Interviewer: The target is a blue (type 1) copper domain-containing protein, or possibly one domain of it: MYATYRITILAGVIALGMTSQASWAEQTDNATLLSDSIQLGTHTVKAGRITLEVKNAADNNMEHELVVLKTDLSDDALPVSKGQVLERRLNKIGEVEDIAPGKSKRVSFKLAPGHYALICNKAGHYAAGMHTVLVVTP

The starting binder is a nanobody, numbered sequentially along the chain rather than by an antibody scheme: EVQLVESGGGLVQAGGSLRLSCAASGSIGDPYVSRWYRQAPGKQRELVASITVSGRTNYVDSVKGRFTISRDNAENTLYLQMNSLKPEDTAVYYCWDLRLGSEFRVYWGQGTQVTVSS

Backbone model:
């Protein structure tokens, strides 16, 4: 009758789920601002703090910005007037402004789960295609 | 003031090809972005293809591999080469220019009809 109680010791070791570490990794994504697009390194991140490294690709001689909007609207269907998105009609999370050609800026945001639009809102730039989607998962 | 005029539309059988042209007049310099849009009967106008001043192109999935956008800046002319045409490509095709200077301006052409018969 000595073998039965020693089996229970192994059960306590298994709970060390190594996969739980991945959810605590610092999240960094790249946003490359082009004349007619915004290219992300990834379009999906987990909720929490994310750092964006935002680079103006210098494919033209224009300043760019990145505006982060939480919205269920498609990024190509935001309300616009005179070539600019009407940010005051939307949930603006934050922005990074005045990114000169060839320069980069780093910014961090705390993002809740949901759908986000990332845009450049210099006059005409949204209409030129400077918008993309970021999905934030729980 | 920039004026855009499309040409090259017409009637073609499925599997055929057409080349659309969009001549720009009254302009100095190149557009920042040029696009082709189309509008089928009873549908909203949709983007087909875009090209930037640097020559980077984008296409809607339904035309990838069949359509090619290009621009001849010396001739101030935008092109759309349409190959392997399908009846669902039937629409009025519009060219579109975005120009950025001291202020931004958008220009539309008047449209050219493309009809693809089965």
């Amino acid at each position: 009758m000595y073998a039965t109680y020693r089996i229970t010791i192994l059960a306590g070791v298994i709970a060390l789920g190594m996969t739980s570490q991945a959810s605590w990794a610092e999240q960094t994504d790249n946003a490359t601002l082009l004349s007619d697009s915004i290219q992300l390194g990834t379009h999906t991140v987990k909720a929490g703090r994310i750092t964006l490294e935002v680079k103006n690709a210098a494919d033209n001689n224009m300043e760019h910005e990145l505006v982060v909007l939480k919205t269920d609207l498609s990024d190509d269907a935001l309300p616009v007037s005179k070539g600019q998105v009407l940010e005051r009609r939307l949930n603006k999370i934050g922005e990074v402004e005045d990114i000169a050609p060839g320069k980069s800026k780093r910014v961090s945001f705390k993002l809740a789960p949901g759908h986000y639009a990332l845009i450049c809102n210099k006059a005409g730039h949204y209409a030129a295609g400077m918008h993309t989607v970021l999905v934030v998962t729980p | 003031e920039v004026q855009l005029v499309e040409s090259g539309g017409g009637l073609v059988q499925a599997g055929g090809s057409l080349r659309l042209s969009c001549a720009a007049s009254g302009s100095i310099g190149d557009p920042y972005v040029s696009r082709w849009y189309r509008q089928a009967p009873g549908k909203q106008r949709e983007l087909v293809a875009s090209i930037t001043v640097s020559g980077r192109t984008n296409y809607v999935d339904s035309v990838k591999g069949r359509f090619t956008i290009s621009r001849d800046n010396a001739e101030n002319t935008l092109y759309l080469q349409m190959n392997s045409l399908k009846p669902e490509d039937t629409a009025v095709y519009y060219c579109w220019d975005l120009r950025l200077g001291s202020e931004f301006r958008v220009y539309w052409g008047q449209g050219t009809q493309v009809t693809v018969s089965s």

Where does it sit?

Designer: Mostly on the target's loops and the stretch from A123 to A128, which is partly helical. The binder's CDR1 reaches target S35, N60, M62, A127 and A128, CDR2 lies against D36, and CDR3 covers K82, G83, M62 and that same stretch. All structures and outcomes here are model predictions, not experimental results. Each trial is compared with the parent, the best design so far.

Interviewer: The first trial is F104→Y in CDR3. What happens?

Designer: The binder's F104 packs against target K82, G83, A123 and G124. With tyrosine, the design scores below the parent. It has no reliable pose, so the contacts cannot tell us why the added hydroxyl fares poorly in this background.

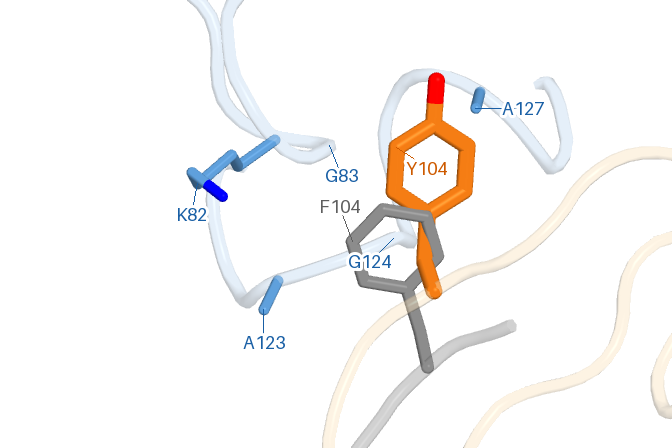
Binder substitution F104→Y near target K82, G83, A123, G124 and A127, with the old side chain gray, the new one orange and target residues blue. These views use one predicted model apiece and draw its polar contacts as dashes; the discussion ignores those that don't recur across predictions.

Interviewer: What about Y32→S in CDR1 together with R56→V in CDR2?

Designer: Y32 hydrogen-bonds to target N60 and the S35 backbone, and rests against both, plus M62 and A128. R56 only grazes target D36 and S37. The pair comes out far behind in the prediction, with no dependable placement. Either substitution, or both, could be responsible.

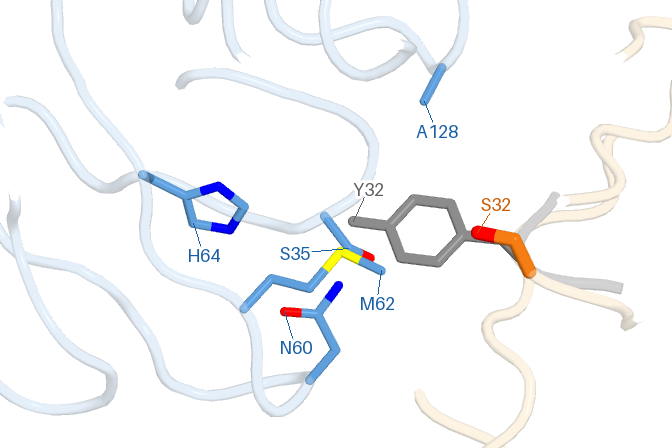
Y32→S with target S35, N60, M62, H64 and A128.

Interviewer: And Y32→A alone?

Designer: That removes the same hydrogen bonds and ring packing. It scores above the parent and is carried forward. A32 just brushes target A128, while the binder's L98 gains contact with target G124. Perhaps a small side chain lets the neighboring loops settle better. Having many contacts does not make a residue the best choice.

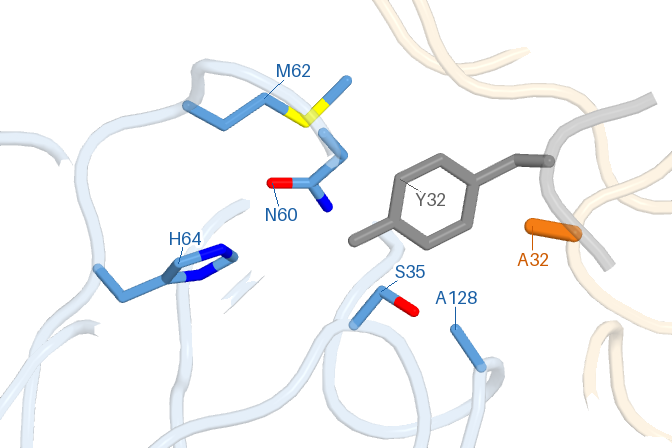
Y32→A with target S35, N60, M62, H64 and A128.

Interviewer: How does R35→I in CDR1 fare?

Designer: R35 hydrogen-bonds to the backbone of target A127 in the starting design, though in this parent it makes only faint contact. Isoleucine falls far behind in the prediction and yields no trustworthy pose. So light a contact hardly explains that, but arginine's reach and hydrogen-bond donors may matter, and isoleucine has neither.

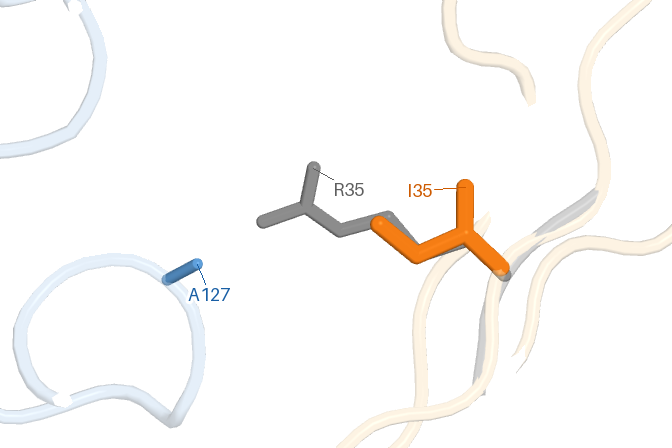
R35→I near target A127, with the variant laid onto the parent's pose.

Interviewer: Suppose we take F104→V.

Designer: The ring still lies over target K82, G83, A123 and G124. Valine scores far below the parent, without a convincing pose. Glycines leave backbone exposed for a flat ring to lie on, and a short, branched side chain probably cannot cover that surface.

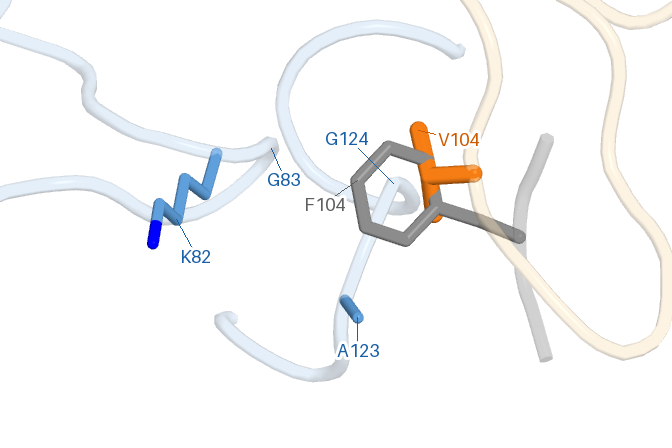
F104→V with target K82, G83, A123 and G124.

Interviewer: What comes of A32→W with W96→F in CDR3?

Designer: A32 has only its light touch on target A128, and W96 makes no consistent target contact. Together the substitutions come out behind in the prediction. W32 hydrogen-bonds to the target's S35 backbone and packs against M62, G124, H125 and A128, while F96 still has no steady contact.

The pose shifts, too. Binder R35 gains packing and a backbone hydrogen bond at target A128, and R56 a salt bridge to target D36, but binder T52, V53 and S54 lose interactions with D36. That trade may be the cost, though neither substitution is isolated.

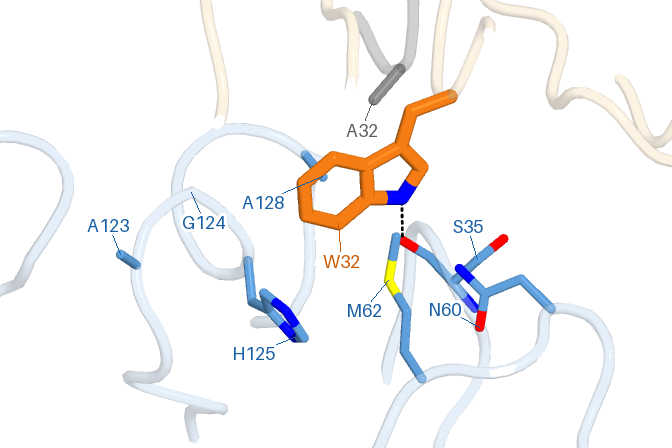
A32→W with target S35, N60, M62, A123, G124, H125 and A128.

Interviewer: What does L98→F in CDR3 do?

Designer: L98 nestles against target G124, A127 and A128. Phenylalanine puts the design far below the parent, and its placement is uncertain. Those small target residues allow a close approach, which may leave too little room for a rigid ring here.

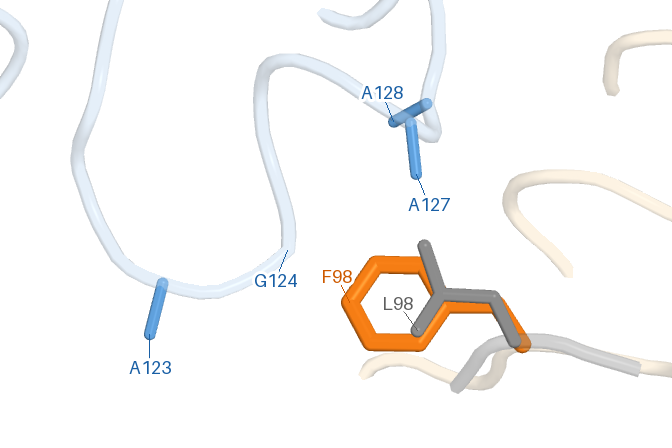
L98→F near target A123, G124, A127 and A128, with the variant laid onto the parent's pose.

Interviewer: And F104→K?

Designer: This replaces the ring covering target K82, G83, A123 and G124. The prediction leaves it far behind, with no settled pose. Lysine has length but no flat face, and its positive charge may also be unwelcome beside target K82.

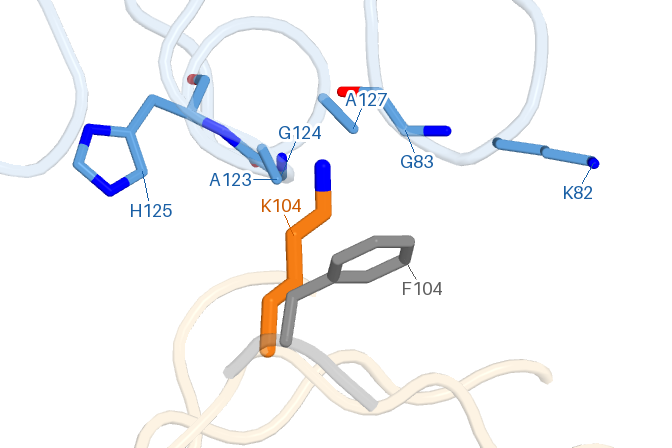
F104→K near target K82, G83, A123, G124, H125 and A127, with the variant laid onto the parent's pose.

Interviewer: How about T52→S in CDR2?

Designer: T52 packs against target D36 and hydrogen-bonds to it. Serine scores about level with the parent, so threonine stays. S52 keeps both interactions, suggesting that the hydroxyl does the work and the methyl adds little.

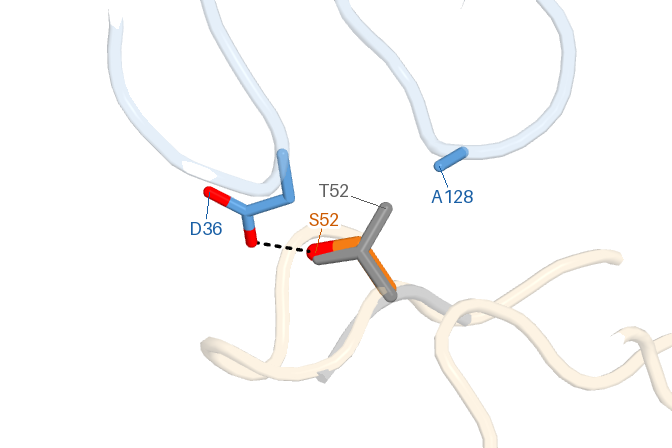
T52→S with target D36 and A128.

Interviewer: What happens with R56→S plus L100→I in CDR3?

Designer: R56 skims target D36, S37 and G129, while L100 packs against target M62, G124 and H125. This variant comes out far behind in the prediction and lacks a reliable pose. Isoleucine branches nearer the backbone and may fit poorly, or the arginine may be missed. The trial cannot separate them.

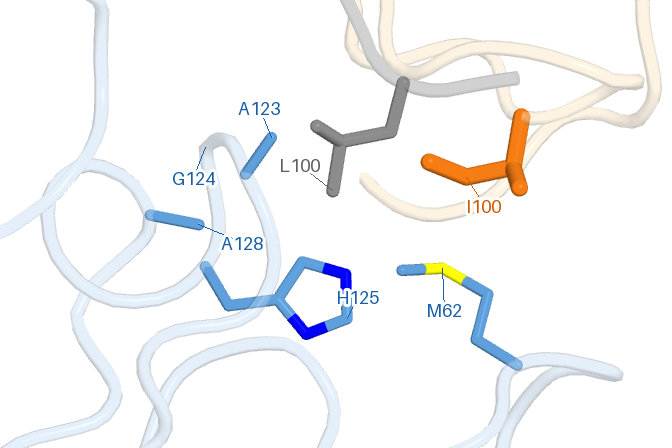
L100→I with target M62, A123, G124, H125 and A128.

Interviewer: And R35→L combined with F104→L?

Designer: R35 lightly touches target A127, and F104 covers the patch around target G83 and G124. The combination scores far below the parent, again with no credible pose. That fits the earlier results for removing either the arginine or the ring, without showing which matters more.

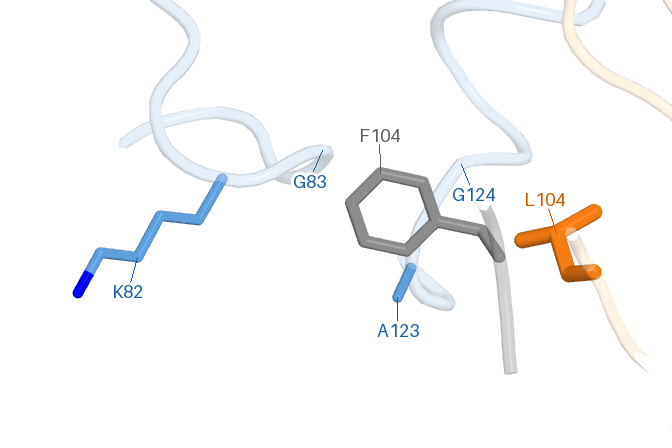
F104→L near target K82, G83, A123 and G124, with the variant laid onto the parent's pose.

Interviewer: What of V53→H with R56→T, both in CDR2?

Designer: V53 rests on target D36, and R56 brushes D36, S37 and G129. In the prediction the pair trails far behind, and the pose is unresolved. Each replacement of R56 has fared badly, hinting that it matters more than its contacts suggest, but each comes with a second substitution.

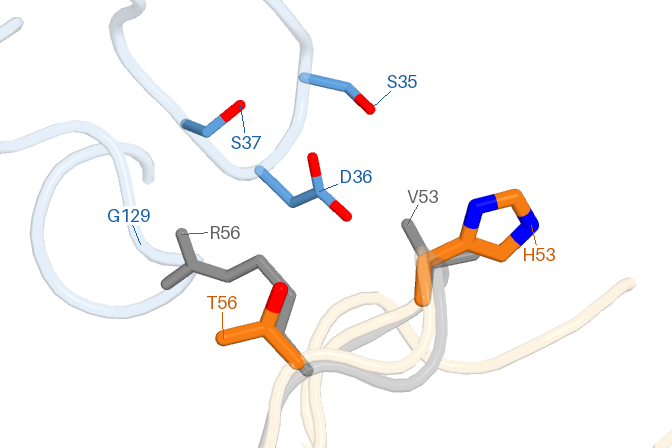
V53→H and R56→T with target S35, D36, S37 and G129.

Interviewer: How does S54→R in the same loop do?

Designer: S54 hydrogen-bonds to target D36 through both its backbone and its side chain. Arginine comes out ahead in the prediction and joins the parent. R54 forms salt bridges with target D36 and D59 and packs against L34 and D36. Binder R56 now rests on target S37, while V53 loses its packing on D36. The likely gain is a long, positive side chain reaching both acidic residues.

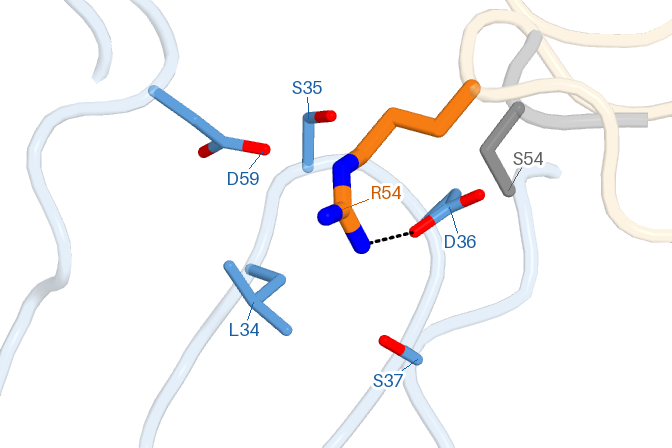
S54→R with target L34, S35, D36, S37 and D59.

Interviewer: What about V33→M in CDR1 together with F104→Y?

Designer: V33 packs against target A128, and F104 against target K82, G83, A123 and G124. The pair scores above the parent, and both are kept. M33 still contacts A128, while Y104 retains the ring's packing and adds a hydrogen bond to the G83 backbone.

That bond may help, yet tyrosine alone scores below the starting design. With positions 32, 33 and 54 now different, its effect may depend on context, or methionine may supply the gain.

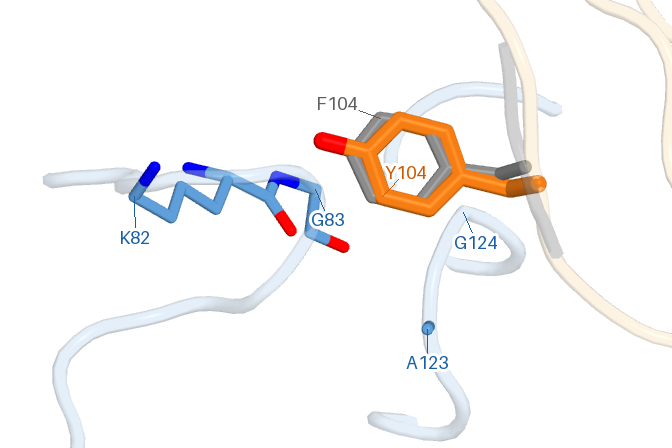
F104→Y with target K82, G83, A123 and G124.

Interviewer: And M33→F?

Designer: M33 lies against target A128. Phenylalanine scores far below the parent and gives no dependable pose. Valine and methionine are both accommodated here, so a bulky, rigid ring probably crowds this part of the helix.

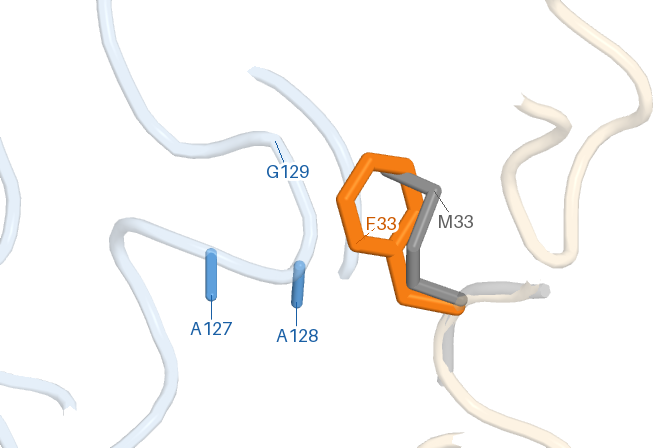
M33→F near target A127, A128 and G129, with the variant laid onto the parent's pose.

Interviewer: Which design is best overall?

Designer: The one carrying Y32→A, V33→M, S54→R and F104→Y. It scores far above the start, with a confidently predicted interface, though whether it really binds is unknown. Its sequence is: EVQLVESGGGLVQAGGSLRLSCAASGSIGDPAMSRWYRQAPGKQRELVASITVRGRTNYVDSVKGRFTISRDNAENTLYLQMNSLKPEDTAVYYCWDLRLGSEYRVYWGQGTQVTVSS

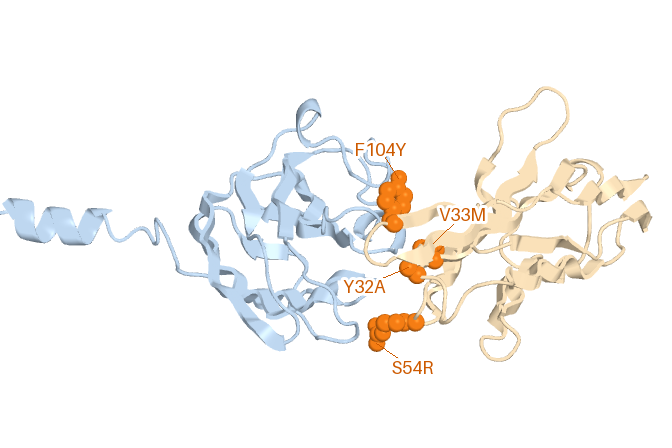
The whole final complex, with the target pale blue, the binder pale orange and side chains that differ from the start as orange spheres.

Interviewer: So what does this target want from a binder?

Designer: The predictions favor polar and positive groups around target D36: a hydroxyl at binder position 52 and arginine at 54, which also reaches target D59. They favor keeping binder R35, which hydrogen-bonds to the backbone of target A127, and more tentatively R56, which does so with D36 and G129.

Against target M62, G124, A127 and A128, they favor nonaromatic hydrophobic side chains: methionine or valine at binder 33 and leucine at 98 and 100, with a small alanine nearby at 32. Over target K82, G83, A123 and G124, they favor an aromatic ring at binder 104, with tyrosine's value depending on its company. They argue against phenylalanine at 33 or 98, an aliphatic replacement for R35, and giving up the ring at 104.